Designing a nanobody against a BON domain-containing protein

The target is a BON domain-containing protein from Planctomycetales, possibly just one domain of it: MPSSATLDQVQAHFRRSSYPQMAAYVADVDNGVVTLAGEAPTYYAKQVVQTIAARCPGVAHVANAVEVRSWR

The starting nanobody, numbered sequentially like the target, is: QVQLQESGGGLVQAGGSLRLSCAASGIIGIILYYAWYRQTPGKQRERIAIIAKTGFTQYVDSVKGRFTISRDDAKNTMYLQMNSLIPEDTAVYYCNLAEWRGRGNDNFWGRGTQVTVSS

All structures and outcomes here are computed, and none has been checked by experiment.

1. Are serine in place of Leu32, asparagine in place of Thr54 and tyrosine in place of Gln58 tolerated without loss of affinity? Result: No, predicted affinity drops, and the starting design remains the baseline. The nanobody adopts a different pose. Position 32 in CDR1 leaves the target's Val33 and Ala63 for Ala37 and Gly38. In CDR2, position 54 swaps its hydrogen bonds to target Asp28 for a backbone bond to Glu67, and position 58 moves from target Gly38 to His61. With so much shifting, no single substitution can be blamed.

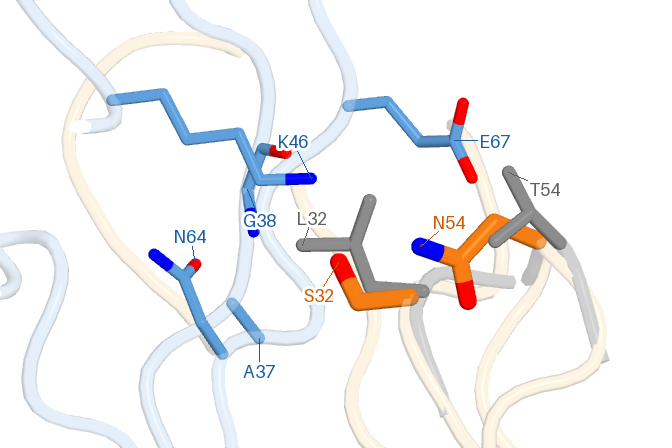
Asn54 and Ser32 with target Ala37, Gly38 and Glu67, the old binder laid onto the new pose; in close-ups, old side chains are gray, new ones orange and target residues blue. Throughout, dashed lines are the polar contacts of just the one model drawn; the description keeps to bonds found in a majority of the models.

2. Does the nanobody bind better with tryptophan in place of Tyr33 and tyrosine in place of Thr54? Result: No, it is predicted to bind far worse, and no reliable pose emerges. In the baseline, Tyr33 in CDR1 rests against target Ala63 and Ala65, while Thr54 hydrogen-bonds to target Asp28. The larger rings may not fit these spots, but there are no dependable new contacts to confirm that.

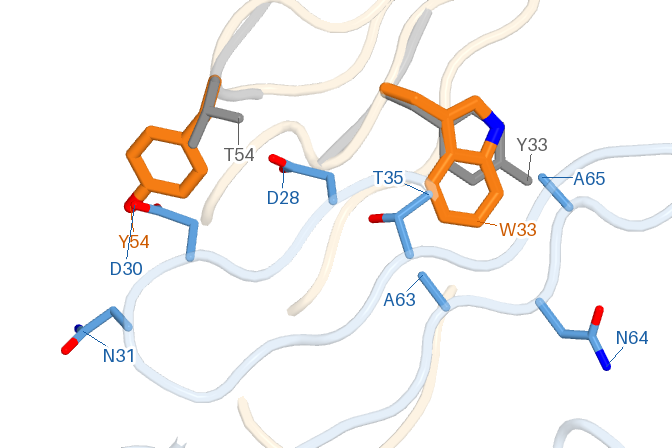
Tyr54 and Trp33 laid onto the earlier pose, with target Asp28, Asp30, Ala63 and Ala65.

3. Is binding gained or reduced with arginine in place of Lys53, serine in place of Thr54 and aspartate in place of Asn105? Result: Gained, in the prediction, and this becomes the baseline. Arg53 in CDR2 keeps the salt bridge to target Asp30, adds a backbone hydrogen bond to Asp28 and lies against Val33. Ser54 hydrogen-bonds to both aspartates, where threonine bonded only to Asp28. Asp105 in CDR3 preserves the hydrogen bond to target His61. A positive charge beside a small hydroxyl plausibly suits the acidic patch, though the three substitutions share the credit.

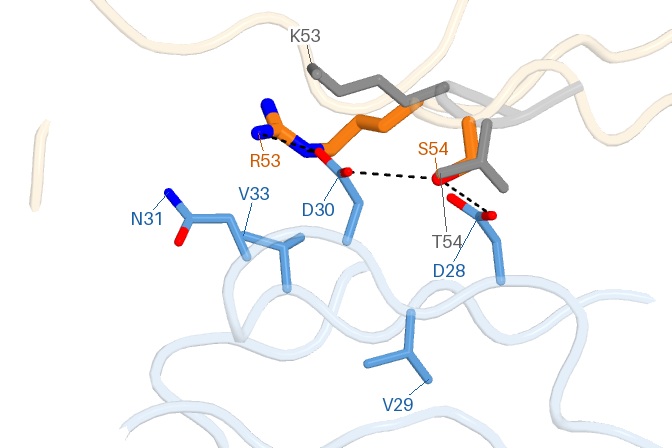
Ser54 and Arg53 with target Asp28, Asp30 and Val33.

4. Would glycine in place of Leu32 and proline in place of Arg103 be a gain or a loss for binding? Result: A predicted loss. Leu32 sits against target His61 and Ala63, whereas glycine, with no side chain, only grazes Thr35 and Ala63. Position 103 in CDR3 loses a faint contact with target His61. The missing hydrophobic contact is a likely cause, although proline may also constrain the loop.

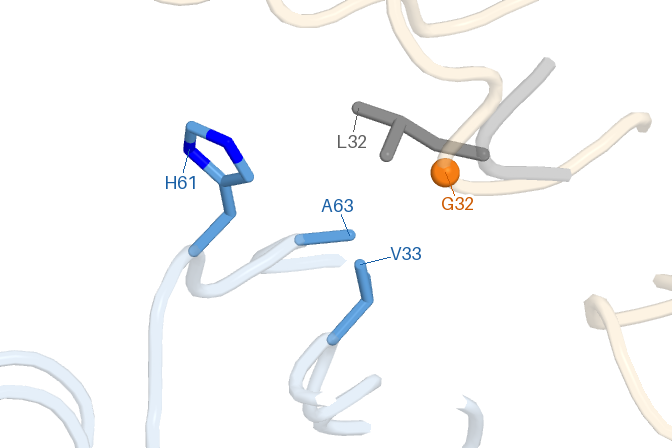
Gly32 with target Val33, His61 and Ala63.

5. With lysine in place of Ser54 and asparagine in place of Gly104, does the design lose or gain affinity relative to the baseline? Result: It gains predicted affinity, and both substitutions carry forward. Lys54 trades serine's hydrogen bonds for a salt bridge to target Asp30 and a hydrogen bond to the Val29 backbone, while lying along both aspartates. Asn104 in CDR3 only brushes target His61, so the extra positive charge seems the likelier contributor. Elsewhere, the binder's Arg47 and Ile50 reach target Gly38 and Ala37, respectively.

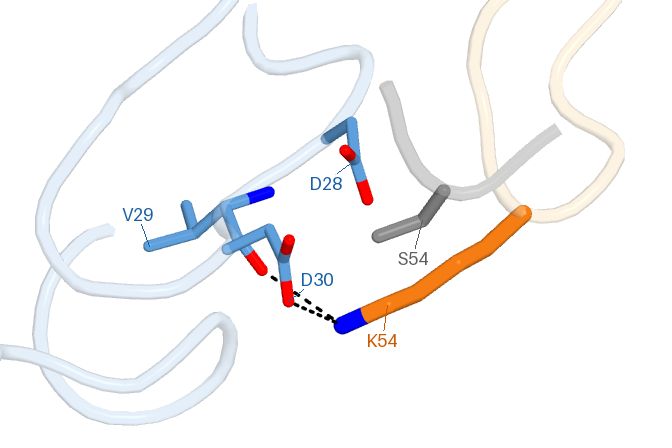
Lys54 with target Asp28, Val29 and Asp30.

6. Does the design with asparagine in place of Trp100 and aspartate in place of Asn104 bind more tightly than the baseline? Result: No, modelled binding is much weaker. Trp100 in CDR3 covers target Val33 and His61. Asn100 still meets His61 and even hydrogen-bonds to it, but leaves Val33, and Asp104 makes no lasting contact. One hydrogen bond may be poor compensation for a broad aromatic surface.

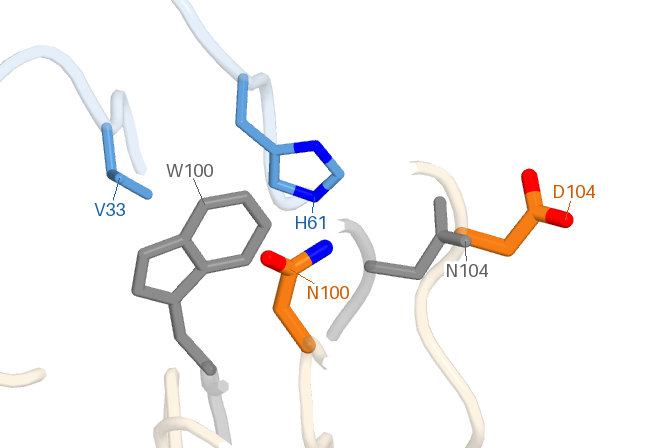
Asn100 and Asp104 with target Val33 and His61.

7. Are proline in place of Tyr33 and serine in place of Ile50 tolerated without loss of affinity? Result: No, predicted affinity falls sharply, and the complex has no trustworthy pose. Tyr33 and Ile50, the latter in CDR2, normally cover target Ala65 and Ala37, respectively. Shrinking both probably leaves these small nonpolar residues without partners, and proline could also distort the backbone.

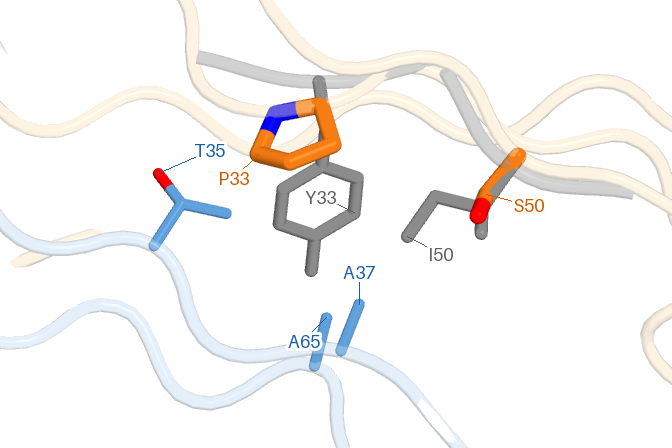
Pro33 and Ser50 laid onto the earlier pose, with target Thr35, Ala37 and Ala65.

8. Does the nanobody bind better with valine in place of Tyr33, asparagine in place of Phe56 and serine in place of Trp100? Result: No, the prediction is far worse, with no settled pose. Three rings disappear together: Tyr33 from target Ala65, Phe56 in CDR2 from Ala27 and Ala37, and Trp100 from Val33 and His61. That is probably too much nonpolar surface to give up, though the individual costs are unknown.

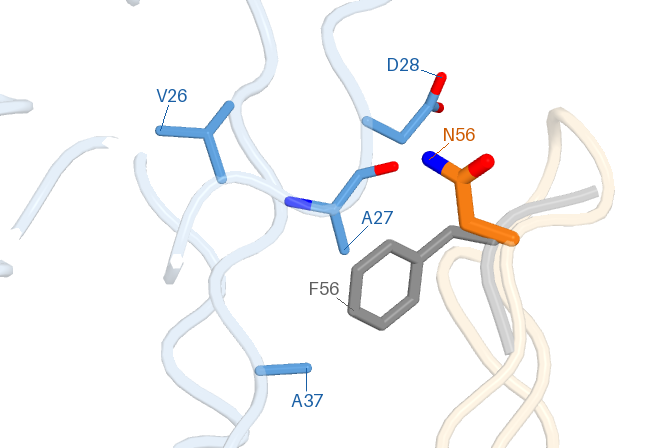
Asn56 laid onto the earlier pose, with target Ala27, Asp28 and Ala37.

9. Is binding gained or reduced with phenylalanine in place of Tyr33, leucine in place of Ile50 and aspartate in place of Arg53? Result: Greatly reduced, by prediction. Phe33 and Leu50 keep the contacts with target Ala65 and Ala37. Asp53, however, replaces a salt bridge with a negative charge close to target Asp28 and Asp30, making repulsion the leading suspect. The hydrogen bond from framework Tyr37 to target Glu67 also disappears.

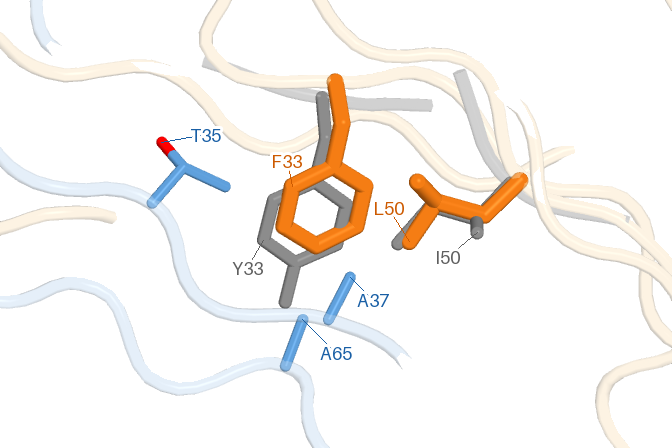
Phe33 and Leu50 with target Thr35, Ala37 and Ala65.

10. Would arginine in place of each of Tyr33, Ile50 and Asn104 be a gain or a loss for binding? Result: A large predicted loss, with no credible pose. Tyr33 and Ile50 face target Ala65 and Ala37, which offer no charge to pair with, and Asn104 has only a glancing contact with target His61. Positive charge presumably needs an acidic partner to pay off.

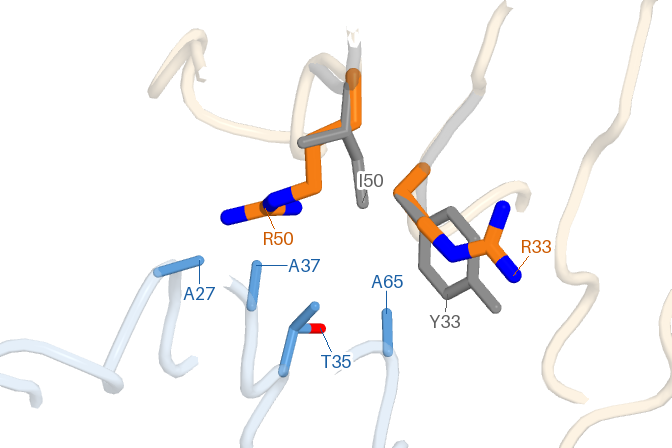
Arg50 and Arg33 laid onto the earlier pose, with target Ala27, Thr35, Ala37 and Ala65.

11. With valine in place of Leu32, arginine in place of Lys54 and asparagine in place of Gln58, does the design lose or gain affinity? Result: It loses a great deal of predicted affinity. Val32 keeps target Val33 and adds Ala63. Arg54 stays beside the target's aspartates but lacks lysine's salt bridge to Asp30 and hydrogen bond to Val29. Asn58, shorter than glutamine, no longer reaches the target's Gly38 backbone. These lost polar contacts may together explain the drop.

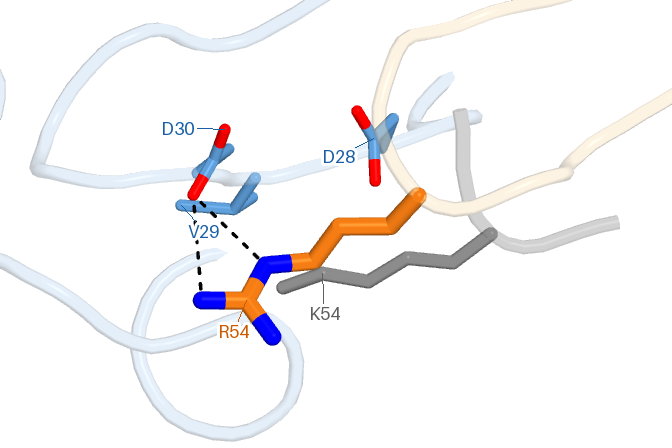
Arg54 with target Asp28, Val29 and Asp30.

12. Does the design with arginine in place of Lys54 and alanine in place of Phe56 bind more tightly than the baseline? Result: No, computed binding is weaker. Here Arg54 does form the salt bridge to target Asp30, along with a backbone hydrogen bond to Asp28. Ala56 only skims target Ala27 and gives up Ala37, which the binder's Ile50 also leaves. Uncovering these alanines is a plausible cost, though arginine may contribute.

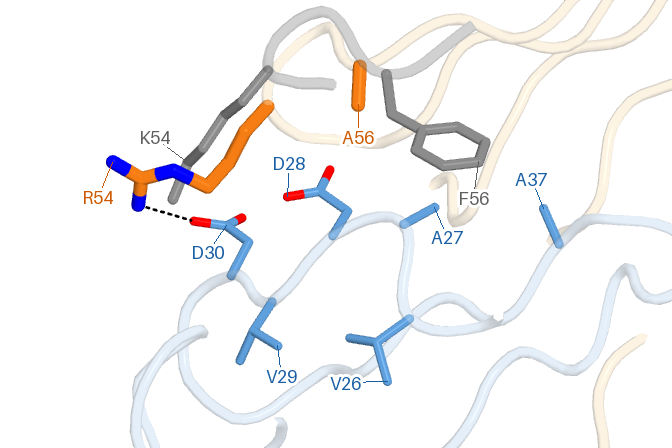
Arg54 and Ala56 with target Ala27, Asp28, Asp30 and Ala37.

13. Are leucine in place of Ile50, tyrosine in place of Ala52 and histidine in place of Asp105 tolerated without loss of affinity? Result: No, predicted affinity is much lower. Tyr52 in CDR2 extends its contact from target Ala27 to Asp28, and His105 adds a backbone hydrogen bond to target His61. Meanwhile, Leu50 has only a slight hold on target Ala37, and the binder's Lys54 loses its hydrogen bond to target Val29. These mixed changes do not readily explain so large a fall.

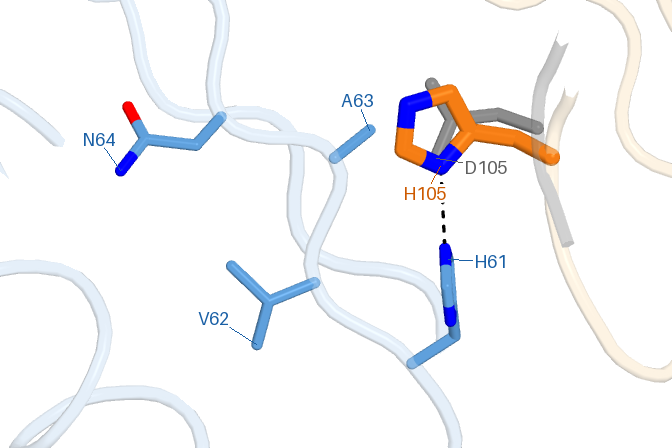
His105 with target His61, Val62, Ala63 and Asn64.

14. Does the nanobody bind better with phenylalanine in place of Ala52, serine in place of Lys54 and arginine in place of Phe56? Result: Yes, it is predicted to bind better, and this becomes the baseline. Where alanine met only target Ala27, Phe52 spans Ala27, Asp28, Thr35 and Ala37, taking over the alanines that Phe56 covered. Arg56 forms a salt bridge with target Asp28, and Ser54 gives up lysine's bridge to Asp30 but hydrogen-bonds to Asp28. The ring and the charge effectively move to new positions, so the substitutions may work as a set.

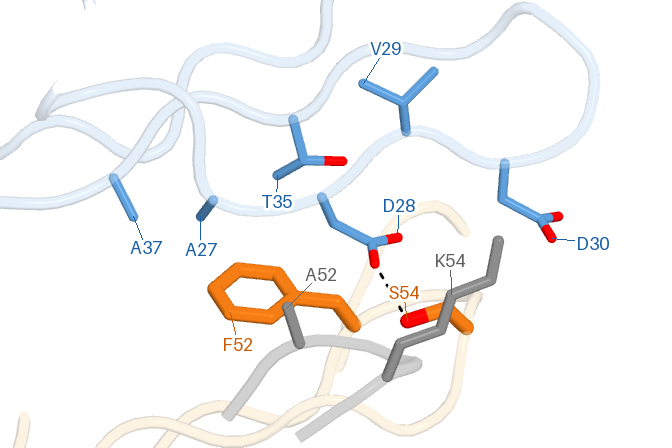
Phe52 and Ser54 with target Ala27, Asp28, Thr35 and Ala37.

15. Is binding gained or reduced with leucine in place of Phe52 and isoleucine in place of Arg56? Result: Sharply reduced in the model. Leu52 keeps target Ala27 and Thr35 but misses Asp28 and Ala37. Ile56 cannot form the salt bridge and hardly reaches Ala27, and the binder's Arg53 loses its backbone bond to target Asp28. This suggests that hydrophobicity alone cannot replace the ring and charge together.

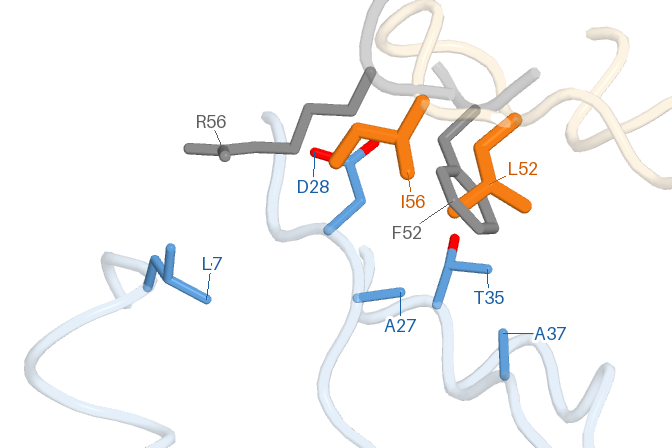
Leu52 and Ile56 with target Ala27, Asp28, Thr35 and Ala37.

16. Would tyrosine in place of Leu32, leucine in place of Gln58 and glutamine in place of Trp100 be a gain or a loss for binding? Result: A large predicted loss. Tyr32 adds target Val33 to leucine's contacts with His61 and Ala63, and Leu58 drops contacts that were already faint. Gln100 scarcely meets target His61, where tryptophan lay against it. Losing that ring is a reasonable explanation, consistent with designs 6 and 8.

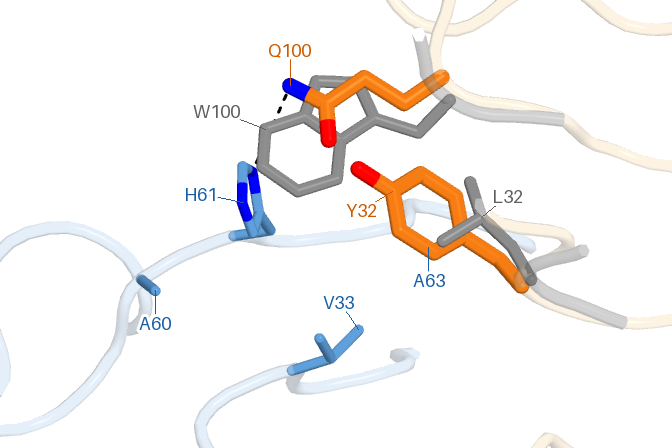
Tyr32 and Gln100 with target Val33, His61 and Ala63.

The best overall is design 14, which has a confidently modelled interface and is predicted to bind far better than the start. It carries Phe52, Arg53, Ser54, Arg56, Asn104 and Asp105: QVQLQESGGGLVQAGGSLRLSCAASGIIGIILYYAWYRQTPGKQRERIAIIFRSGRTQYVDSVKGRFTISRDDAKNTMYLQMNSLIPEDTAVYYCNLAEWRGRNDDNFWGRGTQVTVSS

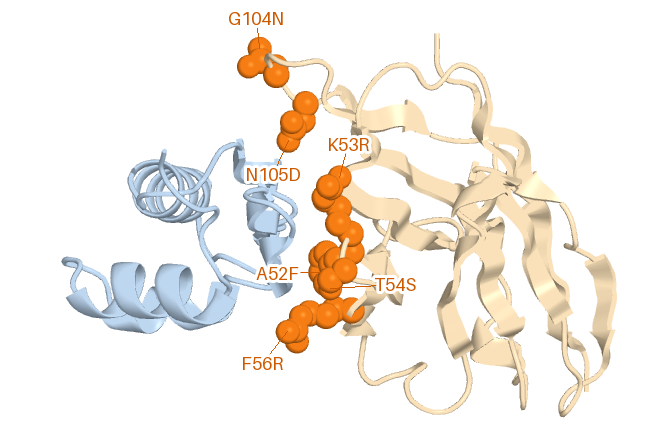
The whole final complex, with the target pale blue, the binder pale orange and side chains that differ from the start as orange spheres.

What does this target want from a binder? At its acidic Asp28 and Asp30, the predictions favor positive charges and hydrogen bonds from CDR2: arginines at 53 and 56, with serine at 54. Lysine at 54 also does well in an earlier arrangement. Over the target's Ala27, Thr35 and Ala37, they favor an aromatic ring, best supplied here by Phe52 alongside Arg56.

Around the target's His61, Ala63 and Ala65, the predictions favor keeping the binder's hydrophobic Leu32, Tyr33 and Trp100, with Asp105 hydrogen-bonding to His61. The framework contributes too: Tyr37 and Arg47 meet target Glu67, Arg47 bonds to the Ala65 backbone, and Gln44 bonds to Ser70, although these three binder positions are never varied.

The predictions argue against negative charge at binder position 53, arginines facing the target's alanines, and removing a ring without covering its patch another way. Every design that replaces Tyr33, Ile50 or Trp100 fares far worse. Since substitutions always come in groups, these preferences are inferences about combinations, and the worth of any one residue remains uncertain.